How does a helical binder grip a surface where greasy and charged groups lie side by side? On the bacterial mRNA interferase HigB, the site mixes aromatic and aliphatic side chains, many on strands, with arginines and small polar groups. A partner has to cover the nonpolar parts while accommodating their polar neighbours.

Target sequence: MRVIALSTLKVFWENDSSRADAIQPTLAWHRHALKADWSLPAEVKADFKNASILKDGRAVFNIAGNKYRLVVWINYPYKIVYIRFIGTHAQYDRIDAQTI

Starting binder, 84 residues: SLQDREDEELQEAIELDISDAEAVLKKIKKDIRKLKAAADDSSKKKALLKFLLRSRKMFQKMLREKKVEHRKEKARRAARAAAQ

Structure prediction before any mutation:
């Protein structure tokens, strides 16, 4: 998949040193997503069994166990993953993953 | 310094991501033009056009958001430089 964007993830941990434990798990997710060729939500779920599949191409991933949430919008015909949100579990509770 | 290198790499990554997003938006716009020019008025064409128009709108929004992030990061870098 084309992922837009890695810089969104880098900003998350580079602006807060307490988020250093997000670096490697998030980069591991990013490397997998770059190699993936997802055509439908079931393939995302097969690769990430703990992912939440939402409506309209939205998905939520767990990063570093349950510490961080990553929200994406997936355009399957164009093979693109848009990163909409990354944050702590508490920050995730304050947003709407379907509409952010 | 290490901080200066990290700041430069982040700035370059944001600029590359904006350029990449602009290229995708150009492709979506081209596909819309091709579909509108096709001599087909089926419900399948209408559904595909609706999908492409929605994709264009979302990509335009994301591109605007990324440009705002770029300006914020440039301002943060400038503030660090001024604090020396």
């Amino acid at each position: 998949m084309r992922v837009i964007a890695l810089s969104t993830l880098k900003v998350f941990w580079e602006n807060d040193s307490s988020r250093a434990d997000a670096i490697q798990p998030t980069l591991a997710w990013h490397r997998h997503a770059l190699k993936a060729d997802w055509s439908l939500p079931a393939e995302v779920k097969a690769d990430f069994k703990n992912a939440s599949i939402l409506k309209d191409g939205r998905a939520v991933f767990n990063i570093a166990g349950n510490k961080y949430r990553l929200v994406v919008w997936i355009n399957y015909p164009y093979k693109i993953v848009y990163i909409r949100f990354i944050g702590t579990h508490a920050q995730y509770d304050r947003i709407d993953a379907q509409t952010i | 310094s290490l901080q200066d290198r990290e700041d430069e790499e982040l700035q370059e990554a944001i600029e590359l991501d904006i350029s990449d997003a602009e290229a995708v938006l150009k492709k979506i716009k081209k596909d819309i033009r091709k579909l509108k020019a096709a001599a087909d008025d089926s419900s399948k064409k209408k559904a595909l056009l609706k999908f492409l128009l929605r994709s264009r709108k979302m990509f335009q929004k994301m591109l605007r958001e990324k440009k705002v992030e770029h300006r914020k990061e440039k301002a943060r870098r400038a503030a660090r430089a001024a604090a020396q």

All structures and binding effects described here are computed, and none is measured. The minibinder meets HigB with two helices. Each step makes one or two mutations in the parent, the best design so far. Mutations are always in the binder, and target residues are marked as such.

## Step 1: D17E

What does lengthening an acid on helix 1 with D17E do? The variant scores about level with the parent, which is kept. D17 rests on target A5 and hydrogen-bonds to target S7, including its backbone. Glutamate preserves these contacts and also reaches the backbone of target L6, yet the added contact brings no predicted gain.

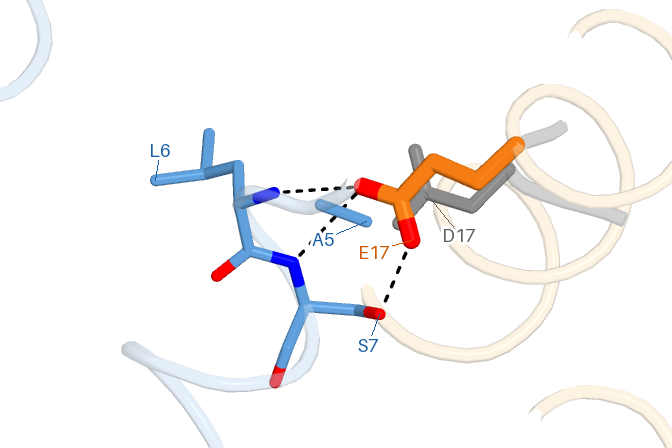
D17E beside target A5, L6 and S7, with the old side chain in gray, the new one in orange and target residues in blue. Only one of the repeated predictions is pictured each time, with dashes for its possible hydrogen bonds; a bond that most other predictions lack is treated as absent in the text.

## Step 2: M58V

How does the shorter, branched side chain of M58V fare on helix 2? It is predicted to destabilize the complex. M58 lies against target W73, whereas the valine variant cannot be placed reliably. Valine may lack the reach to meet that ring, and it is also less comfortable in a helix.

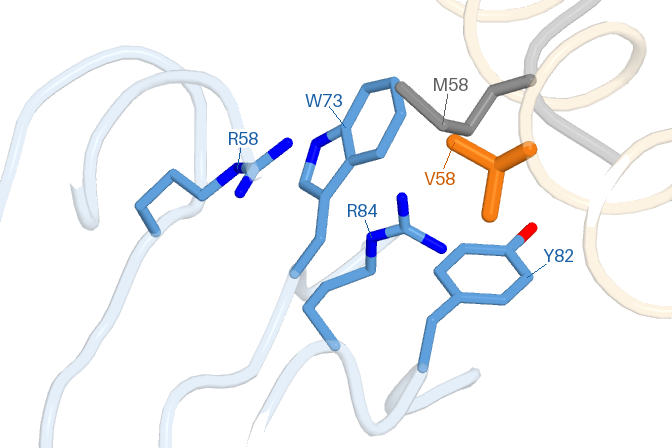
M58V with target R58, W73, Y82 and R84.

## Step 3: R76N

What follows from R76N, near the end of helix 2? The score is essentially unchanged, and R76 stays. Arginine hydrogen-bonds to target N15, while asparagine finds no lasting partner. Binder D17, F51 and F59 also shed some contact. The arginine's bond therefore seems dispensable, perhaps because water readily replaces it.

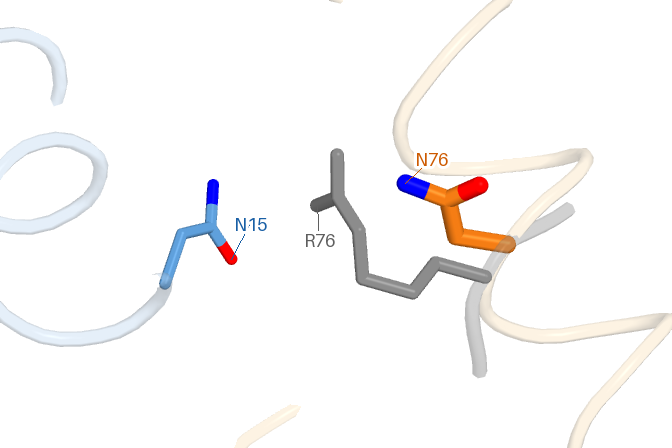
R76N with target N15.

## Step 4: E69R

Does reversing a helix 2 charge with E69R matter? Yes, the variant scores below the parent. E69 only grazes target S7, T8 and V11, and with arginine the binding arrangement becomes uncertain. Such light contacts do not explain the result, though extra positive charge may be unwelcome on an already basic helix.

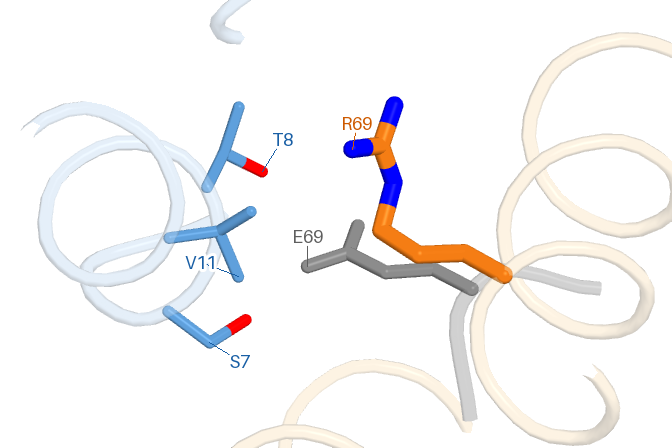
E69R with target S7, T8 and V11.

## Step 5: L52Y + F59W

What happens when L52Y + F59W enlarges two hydrophobic residues on helix 2? Together they are predicted to destabilize the complex. In the parent, L52 meets target Y78, and F59 sits among target I4, I80 and Y82. The variant has no trustworthy placement. Crowding is plausible, but neither mutation can be blamed individually.

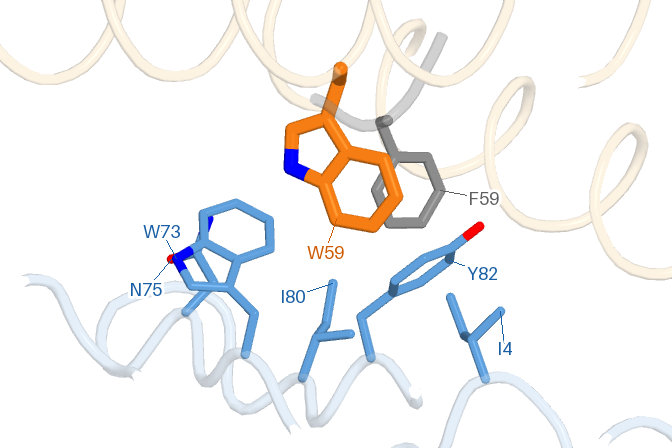
F59W with target I4, W73, N75, I80 and Y82.

## Step 6: E6K + A13I

How does helix 1 respond to E6K + A13I? The pair scores above the parent and is carried forward. Position 6 merely brushes target E14 with either charge. A13 scarcely reaches target S7, but isoleucine settles against both S7 and K10 of the target. This added packing is a likely contributor, although the two mutations are not tested separately.

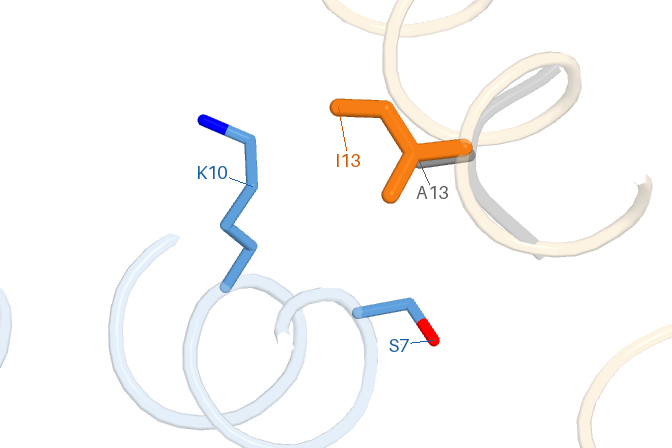
A13I with target S7 and K10.

## Step 7: E65R

What is the effect of exchanging acid for base with E65R on helix 2? It is predicted to destabilize the complex severely. E65 forms a salt bridge with target R84, and the variant yields no dependable bound structure. The likely cause is that an attraction gives way to repulsion between two arginines, with binder K61 already nearby.

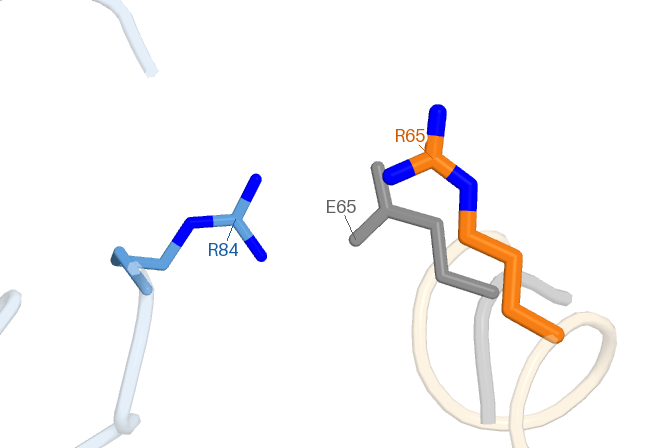
E65R with target R84.

## Step 8: K66S

Where does K66S, a smaller polar residue on helix 2, leave the design? It scores below the parent. K66 hydrogen-bonds to target S7 and T8, whereas serine keeps no steady contact, probably because it is too short. Binder R54 gains a contact with target D56, which does not make up the difference.

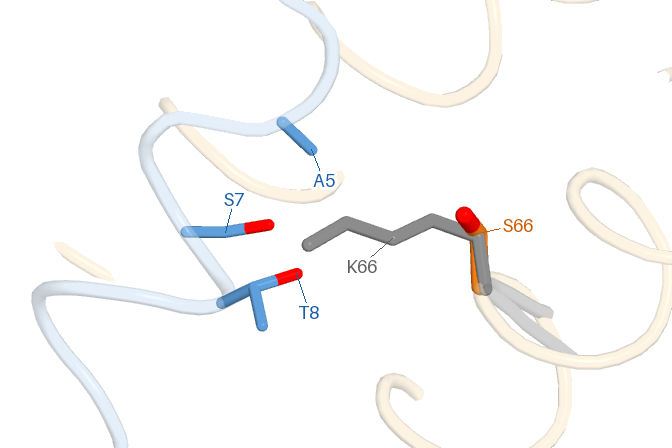
K66S with target A5, S7 and T8.

## Step 9: K27N + D31M

What comes of removing two helix 1 charges with K27N + D31M? The result scores far below the parent. Both original residues engage target Y78: K27 lies against it and D31 hydrogen-bonds to it. The variant's position on HigB is uncertain. The original pair seems suited to tyrosine's ring and polar tip, but their separate contributions are unknown.

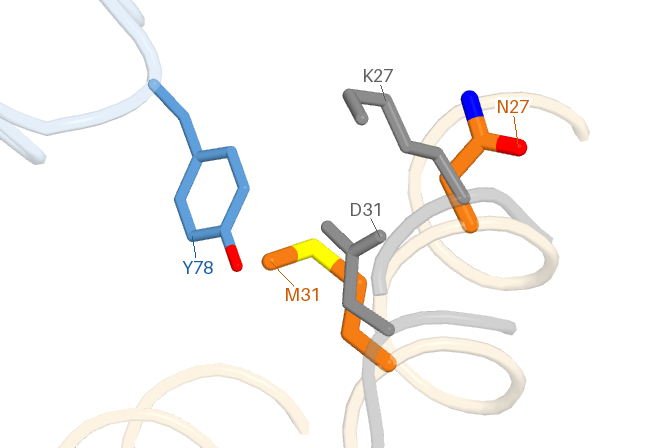
K27N + D31M with target Y78.

## Step 10: F51Q

How does an amide compare with a ring in F51Q, on helix 2? Glutamine is predicted to destabilize the complex. F51 presses against target P77, which Q51 hardly reaches. Aromatic faces pair well with proline rings, and a flexible polar side chain is probably a poor substitute.

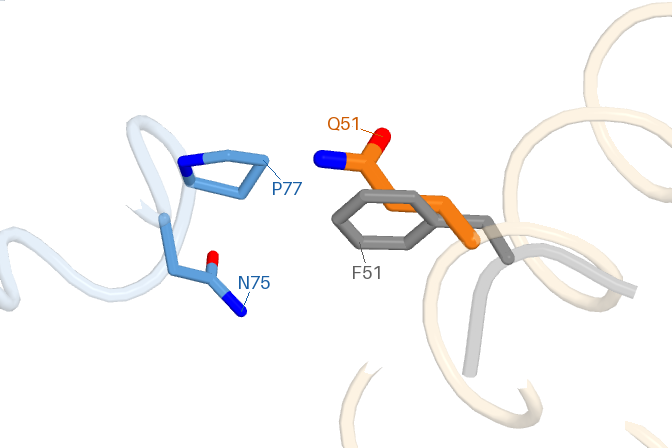
F51Q with target N75 and P77.

## Step 11: E73V

What does the small hydrophobic residue of E73V do late in helix 2? This design scores below the parent. E73 lies along target V11 and hydrogen-bonds to target N15. Valine maintains neither contact, and binder I14 loses touch with target S7. Length and a polar tip both appear useful here.

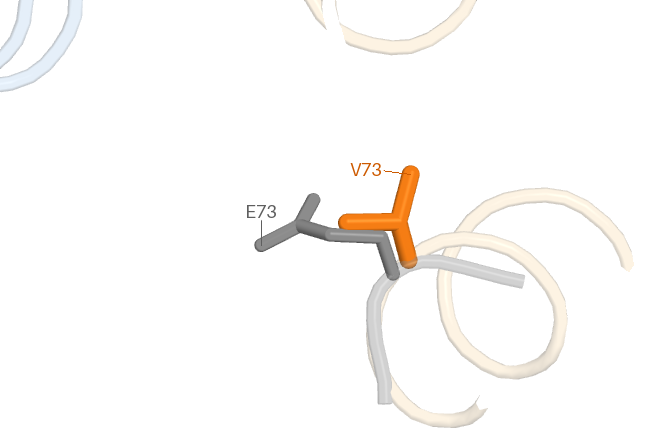
E73V, with the old binder laid onto the new pose and no target residue close enough to draw.

## Step 12: F59M + E65W

What if F59M + E65W removes one ring from helix 2 and adds another? The combination is predicted to destabilize the complex. F59 contacts target W73, I80 and Y82, while methionine contacts target I4 and Y82. W65 leans on target R84 in place of the salt bridge. Either change could be costly, though tryptophan avoids the repulsion suspected for arginine at 65.

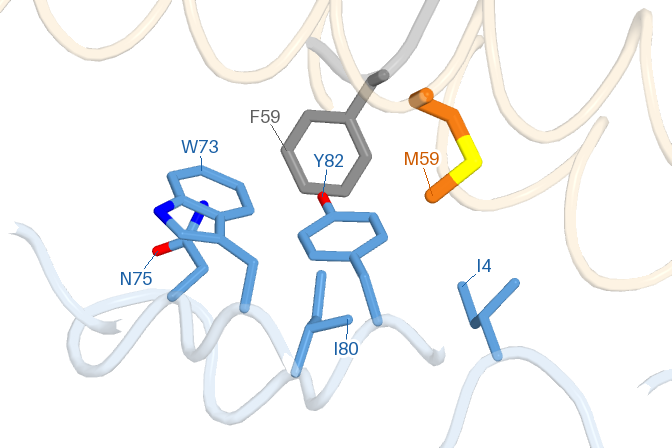
F59M with target I4, W73, N75, I80 and Y82.

## Step 13: K66Q

How does a neutral amide perform in K66Q? It is predicted to stabilize the complex, and the variant becomes the parent. Lysine's hydrogen bonds to target S7 and T8 give way to light contact with target I4 and A5. Serine loses the same bonds and the same charge yet scores lower, so those losses alone explain neither outcome. Glutamine may shed the charge while retaining useful reach.

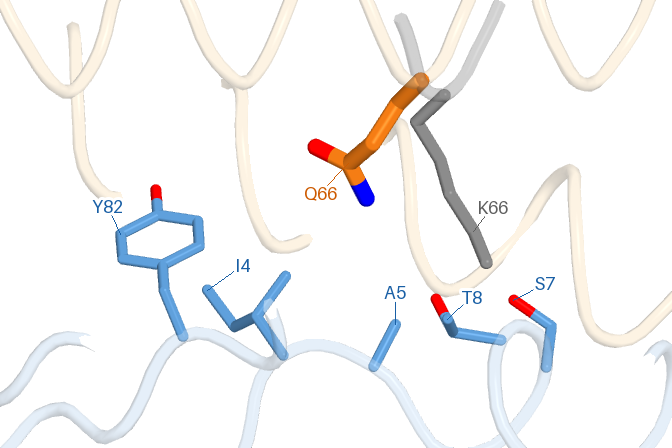
K66Q with target I4, A5, S7, T8 and Y82.

## Step 14: I28V

Does trimming one carbon from helix 1 with I28V make a difference? It does: the variant scores above the parent and replaces it. Both side chains touch target Y78, but now binder V24 and F59 do too. M58 gains target Y82 as F59 loses it, while V24 leaves target R2 and M62 leaves target W73. The smaller residue may let its neighbours close around target Y78.

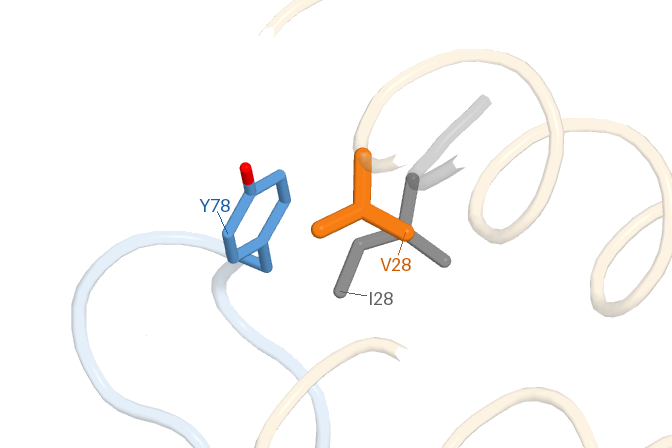
I28V with target Y78.

## Step 15: M62F

What does an aromatic ring bring to helix 2 in M62F? Predicted stability stays about the same, and M62 is retained. Methionine covers target I4, I80 and Y82, whereas phenylalanine covers target W73, Y82 and R84. Elsewhere, gains such as binder A21 meeting target I4 accompany losses such as the hydrogen bond from E65 to target Y82. These exchanges appear to cancel.

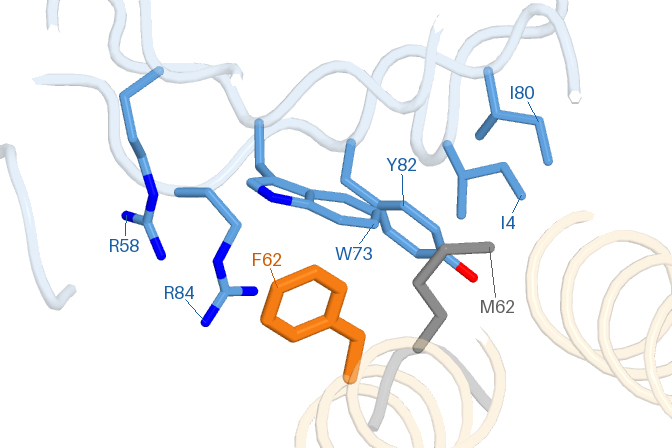
M62F with target I4, R58, W73, I80, Y82 and R84.

## Step 16: D17R

How does the long, basic side chain of D17R fare? It scores far below the parent. Here D17 rests on target A5, but arginine only skims target I4 and A5. Binder L10 also loses target S7, and I13 loses target L6 and K10. Since glutamate is tolerated in an earlier parent, positive charge or greater bulk probably unsettles this stretch of helix 1.

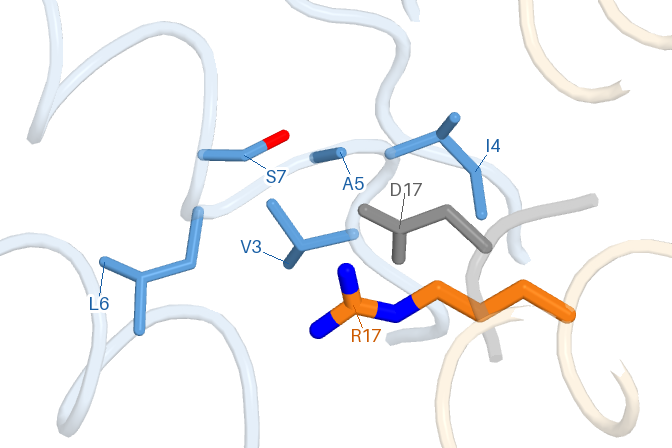
D17R with target V3, I4, A5, L6 and S7.

## Step 17: M58F

What happens when M58F swaps a flexible chain for a ring? The mutation is predicted to destabilize the complex. Both residues contact target W73, N75 and Y82, so the partners alone offer no explanation. With valine also scoring lower, methionine's combination of length and flexibility may be what suits this position.

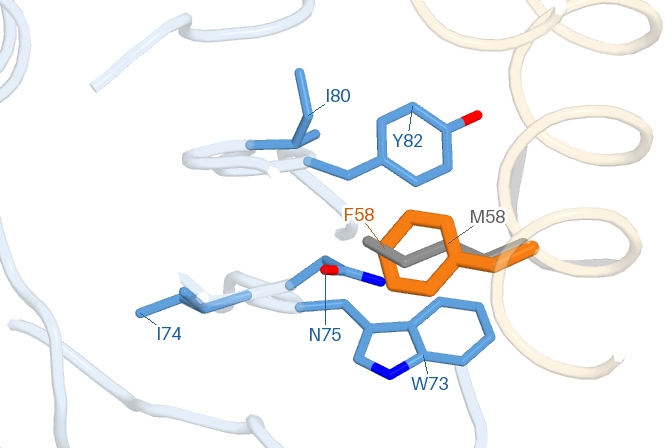
M58F with target W73, I74, N75, I80 and Y82.

## Step 18: D20T

What results from neutralizing a helix 1 acid with D20T? Threonine is predicted to stabilize the complex and is kept. In this parent, D20 touches target R2 without the salt bridge seen in the starting design. T20 touches both R2 and I4 of the target. Its methyl group plausibly suits this partly nonpolar spot, even though I13 loses target K10 and V24 loses target Y78.

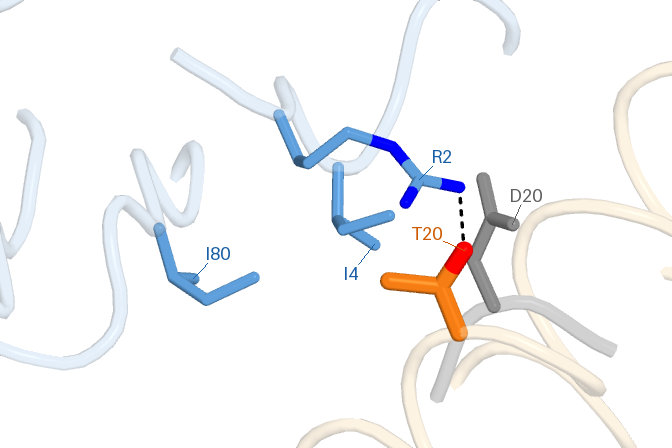
D20T with target R2, I4 and I80.

## The resulting design

The best design carries E6K + A13I + D20T + I28V + K66Q. It scores far above the start, and its interface is predicted with confidence.

Final sequence: SLQDRKDEELQEIIELDISTAEAVLKKVKKDIRKLKAAADDSSKKKALLKFLLRSRKMFQKMLREQKVEHRKEKARRAARAAAQ

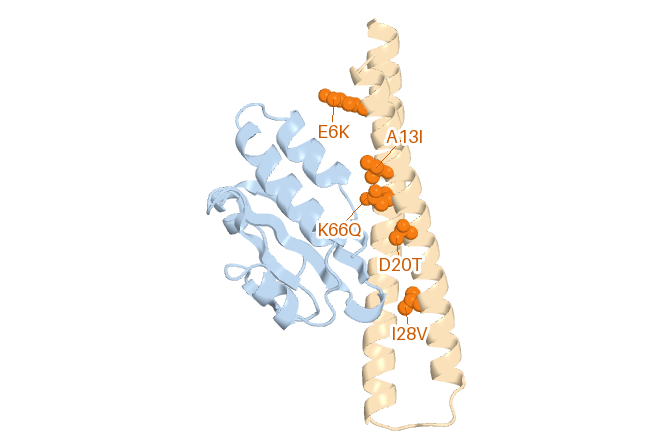
The whole final complex, with the target in pale blue, the binder in pale orange and side chains that differ from the start as orange spheres.

## What HigB wants from a binder

The predictions favor a hydrophobic centre in which binder M58, F59 and M62 cover target I4, W73, I80 and Y82. Methionine is preferred at 58, while 62 also accepts phenylalanine. F59 is worth keeping, although its replacements are tested only in pairs. Beside this centre, the models favor an aromatic ring at 51 against target P77. Binder K27, V28, D31 and L52 surround target Y78, with valine preferred to isoleucine at 28.

Among polar positions, the predictions favor glutamate at 65 facing target R84, either acid at 17, threonine at 20 and glutamine at 66. Glutamates at 69 and 73 are best retained, and I13 is favored together with K6. Position 76 tolerates asparagine.

The changes to avoid, on these predictions, are above all arginine at 17 or 65 and the joint loss of K27 and D31. Smaller penalties follow arginine at 69, glutamine at 51, short side chains at 58, 66 or 73, a ring at 58, and enlarging 52 and 59 together.